A minibinder against a bacterial fumarate lyase domain protein

The target is a bacterial protein containing a fumarate lyase N-terminal domain. Its site is mostly helical, with nonpolar side chains interspersed among charged ones.

Target sequence: MISRYTLPRMGKIWKEDEKLRLWLKIEILVCQAWAELGEIPQEAVKKIERNAAFDINRIKKIEEKVKHDLIAFLTSVTEHLGSEARYIHLGLTSSDVVDTALALQMKMAGEIIIQDLEKLTKVLEKKAREHQGTLMMGRTHGVHAEPISLGLKFGNPLQETEN

Starting binder, 74 residues: MRRRRRERAIRALLTRVREEALAMIARGDSDDLSVAFALAFEEAESDSDFSPEDKKRIKKWMQVWYKVIKKLMQ

A model of the two together, with the target as the first chain:
Amino acid sequence: MISRYTLPRMGKIWKEDEKLRLWLKIEILVCQAWAELGEIPQEAVKKIERNAAFDINRIKKIEEKVKHDLIAFLTSVTEHLGSEARYIHLGLTSSDVVDTALALQMKMAGEIIIQDLEKLTKVLEKKAREHQGTLMMGRTHGVHAEPISLGLKFGNPLQETEN
Amino acid sequence: MRRRRRERAIRALLTRVREEALAMIARGDSDDLSVAFALAFEEAESDSDFSPEDKKRIKKWMQVWYKVIKKLMQ
């Protein structure tokens, strides 16, 4: 159950388009913060909010030339803008954006892992209660027919078994 | 040389603050974010090697990132 449902949710976090959406969100939030401090005109930020976008196929083509993923992304974003493009990435390094997005991805992945561990714990707790009932029934039947003799019958073919 | 050393010190401070804030993001722990930035502001303000212009730049950068990180964690 948990592994089946975890793979799609976890895989979604690490998809290229989801990463690029996080990068774009960070760039826009930075522009908004500069505007609140009076460093970027509010009208420019509104145009950025409306029009900033990226094209994954365009990014891939640009990256083949520039060999730098964030620069290729920024180029695609600025291709959707007019003069307000000059405010994109203002005061930032590539690491500011990439590392912040990675931290958010790690937080989301950690939340998924914790949620799934909680579900696993509940399943194991339920199985432990069911197993306790089975052991009580097995002890009564085991007086007459023990599964343990089956293991002795095979002579424990070997195995060190630790592990 | 002195200006180059000062720029390196500014970058080191900002990198440390960002890394500390990013660790809080990764853990899902935002309660101490404002305290971490307040301590960083005090460190920058008390550093005699930073010019008044450097301190202004540092404070604006920290204000921007505090706002951004707060919104990302909502």

Binder helix 1 initially lies along the target between S95 and L104, while helix 3 mainly faces the stretch from K25 to E39. All structures and binding outcomes here are computed predictions, not laboratory measurements. Each step mutates the running best, which is replaced only when a variant comes out ahead.

1. L22P with L72H gives a large predicted loss. Binder L22 originally rests on target D99, T100 and A103, and binder L72 on target K25, I26, L29 and L104. The variant cannot be placed reliably. Proline may disrupt helix 1, and histidine may be too polar for its surroundings.

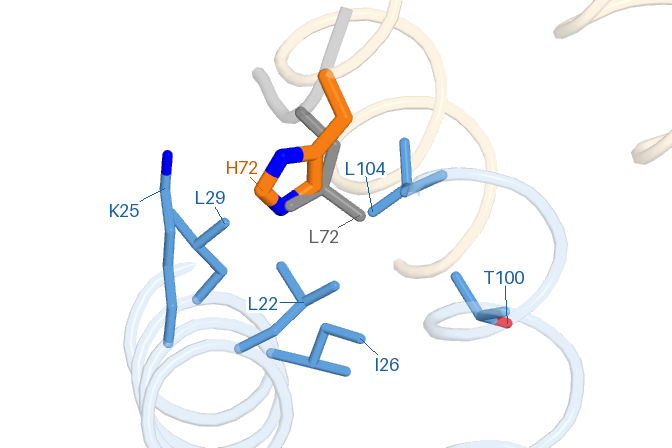
Binder mutation L72H (old side chain gray, new orange) is shown with target residues in blue, including K25, I26, L29 and L104. In every panel, a dashed line is a polar contact in that particular model; the discussion ignores those that don't recur across predictions.

2. V64W with K67F comes out far behind in the prediction. Tryptophan retains valine's contacts with target A33 and W34 and adds V30, L37 and L92. Phenylalanine lies against target E36 but cannot form lysine's salt bridge. Binder I25 leaves target A103 and L104, suggesting that bulk on helix 3 disturbs the seating of helix 1.

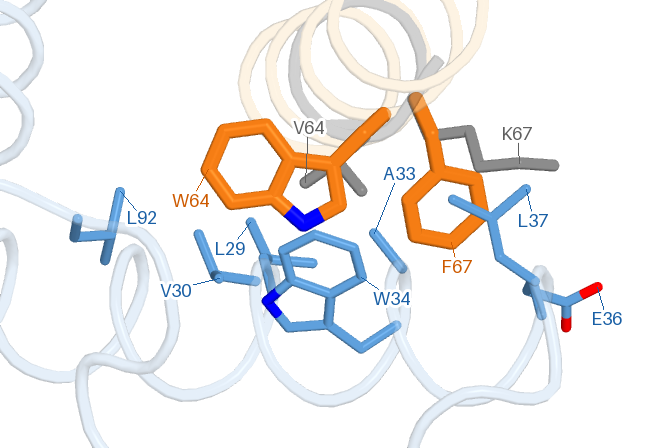
Binder mutations V64W and K67F appear with target A33, W34, E36 and L37.

3. With V64W and W65R, the modelled interaction gets much weaker. Binder W65 spans target I26, V30, L92, D96 and T100, whereas arginine only pairs with D96. The new tryptophan again reaches target L37 and L92. Its presence in both large losses makes V64W suspect, although it is not tested alone.

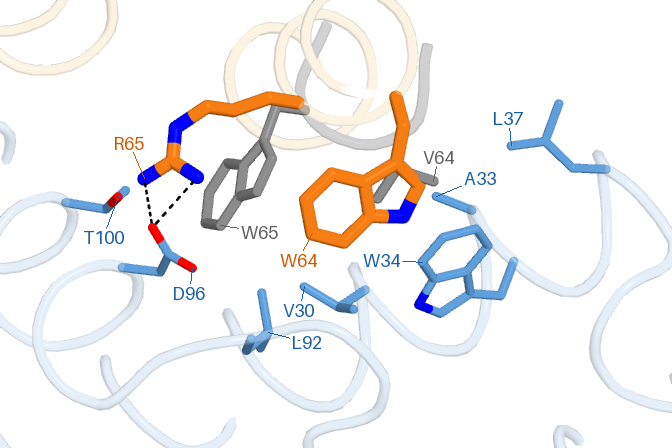
Binder mutations V64W and W65R are drawn with target V30, W34, L92 and D96.

4. R18M with L72Y is less likely to bind, by the model. Methionine gives up arginine's salt bridges to target D96 and D99 and only grazes T100. Tyrosine keeps most of leucine's neighbors, exchanging target I26 for target L22. Either the lost charge or the larger ring could contribute.

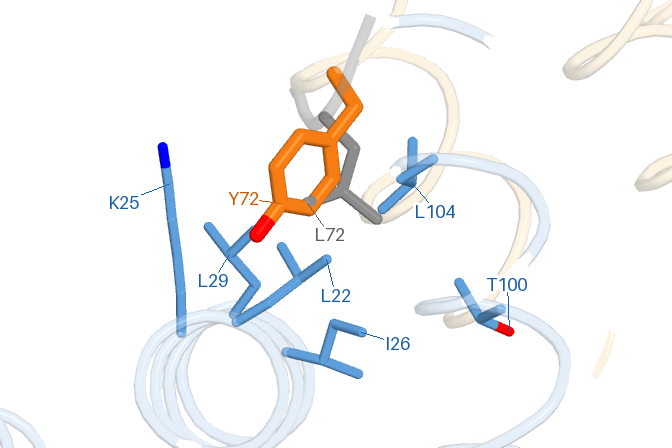
Binder mutation L72Y is shown among target L22, K25, I26, L29 and L104.

5. W65K and K67R bring a predicted loss. Arginine preserves the salt bridge to target E36, while lysine replaces tryptophan's broad packing with an ion pair to target D96. As in step 3, a positive charge here may be a poor exchange for the aromatic surface.

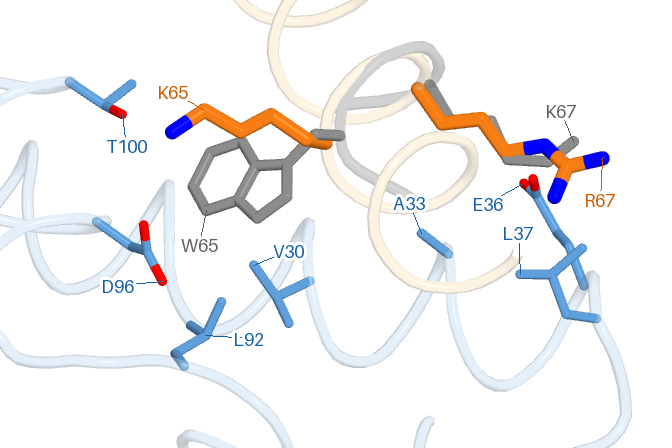
Binder mutations W65K and K67R appear beside target E36, L37, L92 and D96.

6. V68K with L72W falls far behind in the prediction. No dependable binding arrangement emerges. Binder V68 had sat against target L29 and V30, close to binder L72, so burying a charge and crowding this nonpolar patch are both plausible causes.

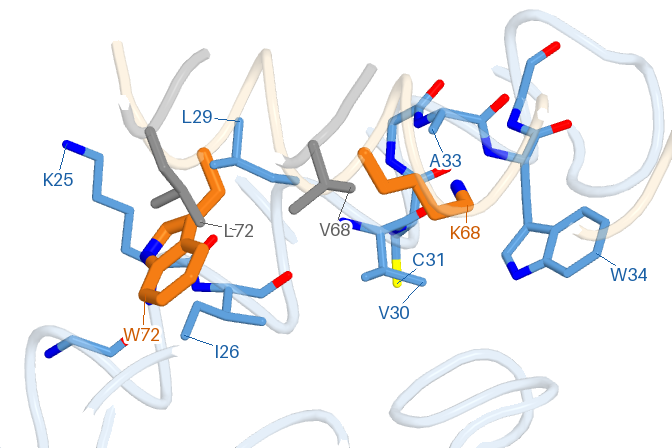
Binder mutations L72W and V68K are overlaid on the earlier design's pose, with target K25, I26, L29 and V30.

7. R18M, W61L and W65Q leave the prediction about level, and the starting design remains the running best. Methionine trades arginine's salt bridges for contact with target T100. Leucine meets target W34, where binder W61 had only brushed target G91, and glutamine finds no lasting partner. The binder shifts, which may explain how it tolerates losing W65.

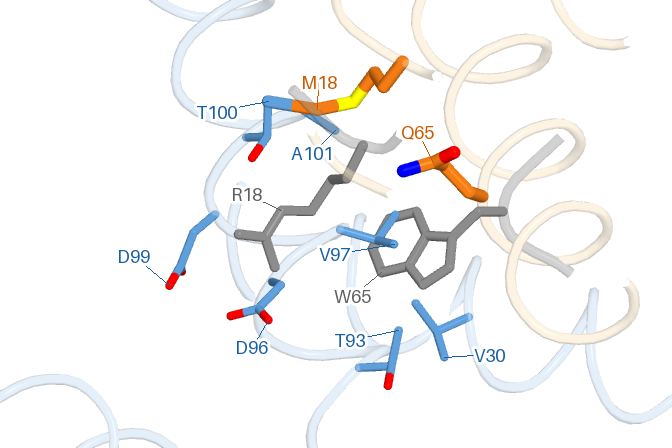
Binder mutations R18M and W65Q are shown with target V30, D96, D99 and T100.

8. R5E with K67I comes out ahead in the prediction and becomes the running best. Isoleucine replaces lysine's salt bridge with packing across target A33, E36 and L37. Binder W61 also settles against target W34, G91 and L92. Position 5 has no stable contact before or after, so the compact nonpolar side chain is the likelier cause, though an effect of R5E cannot be excluded.

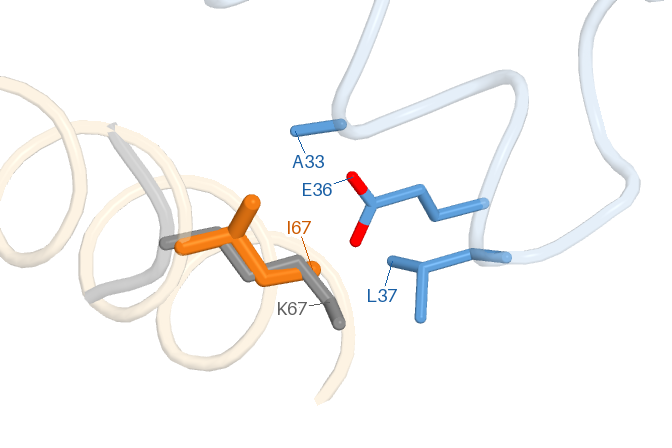
Binder mutation K67I is drawn with target A33, E36 and L37.

9. R18K with K60M makes little predicted difference and is not kept. Lysine maintains arginine's salt bridge to target D96. Methionine stays against target W34 and touches E39 without the former charge pairing, suggesting that this salt bridge is dispensable.

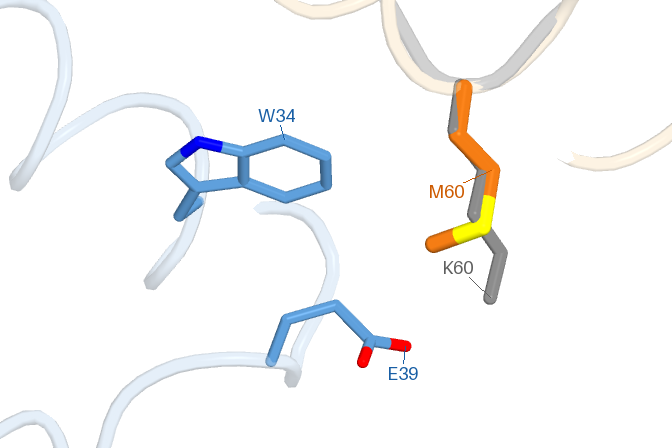
Binder mutation K60M appears beside target W34 and E39.

10. W65A and I67Y make the modelled interaction far weaker. Alanine loses tryptophan's hold on target L92 and D96. Tyrosine hydrogen-bonds to target Q32 but abandons isoleucine's contacts with E36 and L37. The new bond apparently cannot repay the lost packing.

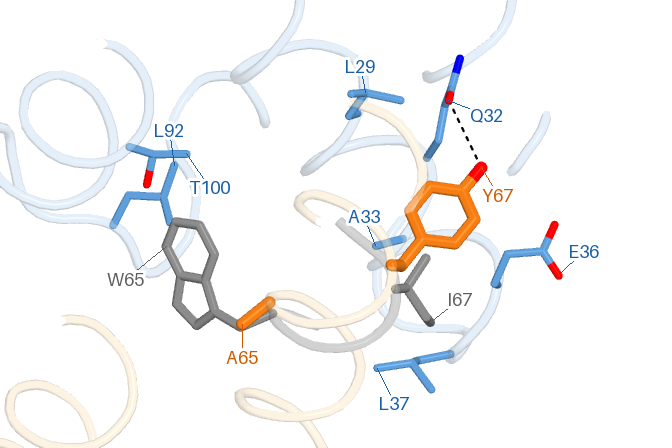
Binder mutations I67Y and W65A are shown with target Q32, A33, E36, L37 and L92.

11. L22A with Q63H roughly ties the running best in the prediction and is set aside. Histidine touches target L37 as glutamine did. Alanine only skims target D99 and A103, where leucine had rested on T100 and A103, so a large nonpolar side chain seems unnecessary at binder position 22.

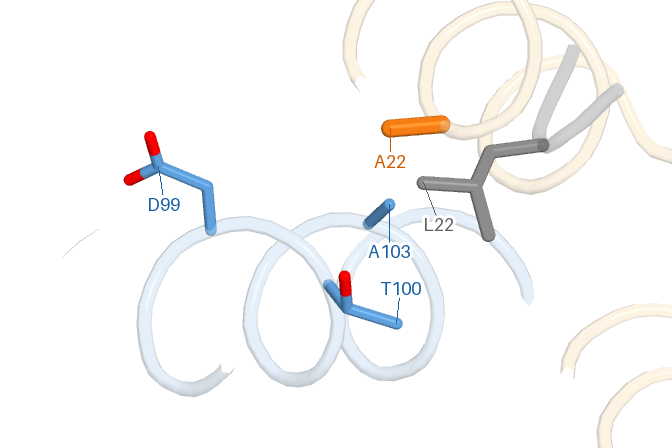
Binder mutation L22A is drawn with target D99, T100 and A103.

12. L22N with S51T yields a predicted gain, and both are carried forward. Asparagine keeps leucine's contacts with target T100 and A103 and adds a hydrogen bond to T100, while binder R18 regains its salt bridge to target D99. Loop position 51 has no steady partner in either form. The polar match to threonine is thus a reasonable explanation, though it is not isolated.

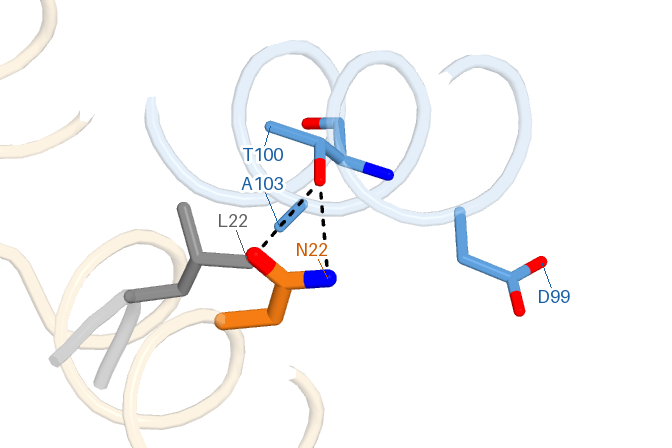
Binder mutation L22N appears with target D99, T100 and A103.

13. With R11L, R18E and A26I, predicted binding is essentially unchanged, and none is retained. The arginines' salt bridges to target D96 vanish, as does the one from binder R18 to target D99, and glutamate puts a like charge near D96. Isoleucine keeps alanine's contacts with target A103 and M106. The contacts do not explain this tolerance; perhaps these ion pairs contribute little.

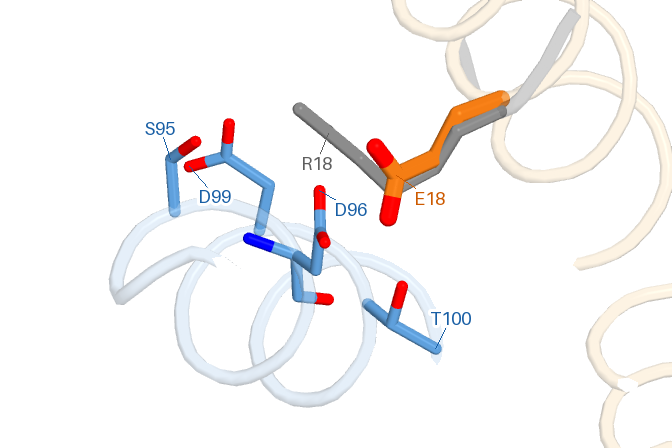
Binder mutation R18E is shown with target S95, D96, D99 and T100.

14. I25L, I69H and K71R strengthen the modelled interaction, giving a new running best. Leucine adds target K107 to isoleucine's contacts with A103 and L104. Histidine just reaches target T100 from a previously unengaged position, and arginine preserves lysine's contact with target L29 and salt bridge to E36. Binder W61 recovers packing around target W34 that step 12 had lost. The fit may be closer overall, but no single mutation can be credited.

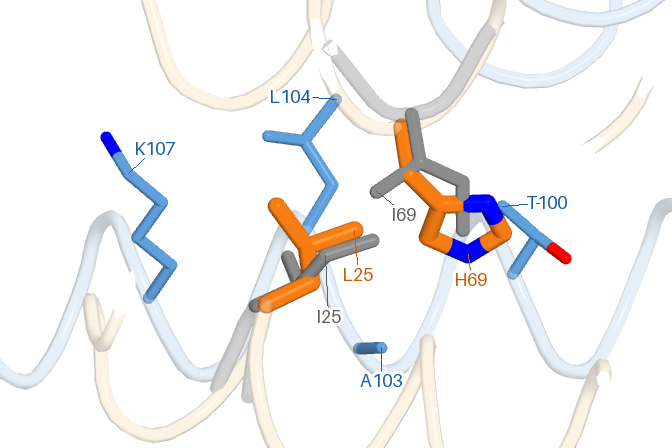
Binder mutations I25L and I69H are drawn with target T100, A103, L104 and K107.

15. R18M with W61L is about as likely to bind, by the model, so the running best stands. Methionine touches target D96 without arginine's salt bridges. Leucine keeps tryptophan's contacts with target W34 and G91 but loses L92, suggesting that a smaller nonpolar group can suffice.

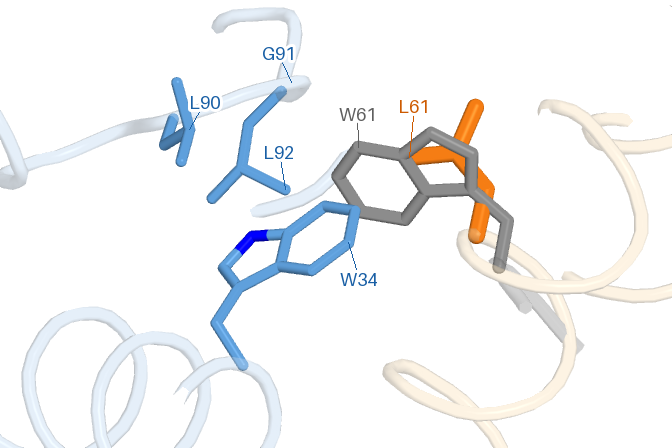
Binder mutation W61L appears with target W34, L90, G91 and L92.

16. L25F with L72N produces a large predicted loss and is dropped. Phenylalanine has the same target partners as leucine. Asparagine exchanges packing against target K25 and L29 for a hydrogen bond to K25 and contact with L104. Uncovering target L29 may be the cost, although the ring's bulk could also matter.

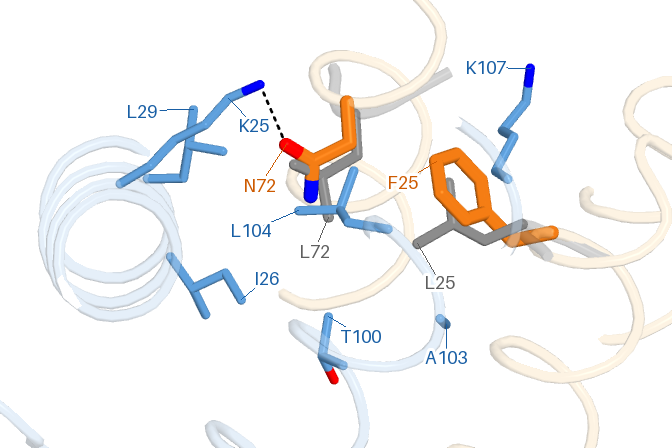
Binder mutations L72N and L25F are shown with target K25, L29, A103, L104 and K107.

The overall best is the design from step 14, carrying R5E, L22N, I25L, S51T, K67I, I69H and K71R. It comes out far ahead of the start in the prediction, with a confidently modelled interface.

Final binder: MRRRERERAIRALLTRVREEANAMLARGDSDDLSVAFALAFEEAESDSDFTPEDKKRIKKWMQVWYIVHKRLMQ

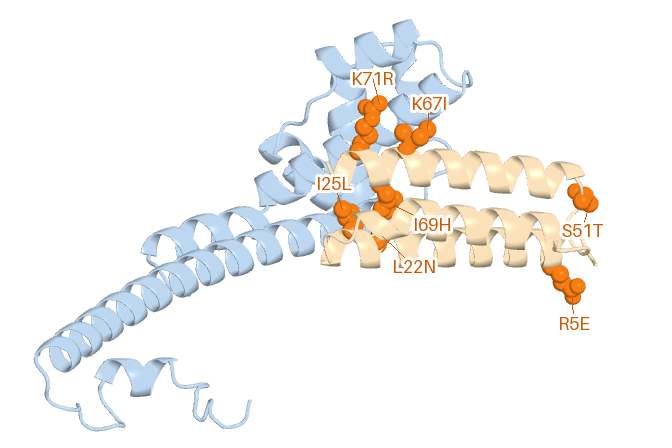
The final complex shows the target in pale blue and the binder in pale orange, with side chains that differ from the start as orange spheres.

Against this target, the predictions favor a helix 3 face of modest aliphatic side chains: binder V64, I67, V68 and L72, covering target K25, L29, V30, A33, W34 and E36. Beside them, binder W61 and W65 meet the target loop at L92, and binder R71 pairs with target E36. Leucine is tolerated at position 61, whereas replacing W65 breaks even only in a variant with a shifted pose. On helix 1, the favored design offers a hydrogen bond from N22 to target T100 and lays L25 across target A103, L104 and K107. Salt bridges from binder positions 18 and 60 appear optional.

The predictions argue against aromatic residues at binder positions 64 and 67, lysine at 68, alanine or a positive charge at 65, proline at 22, and aromatic or polar replacements for L72. Each was tried alongside another mutation, so these cautions are inferences.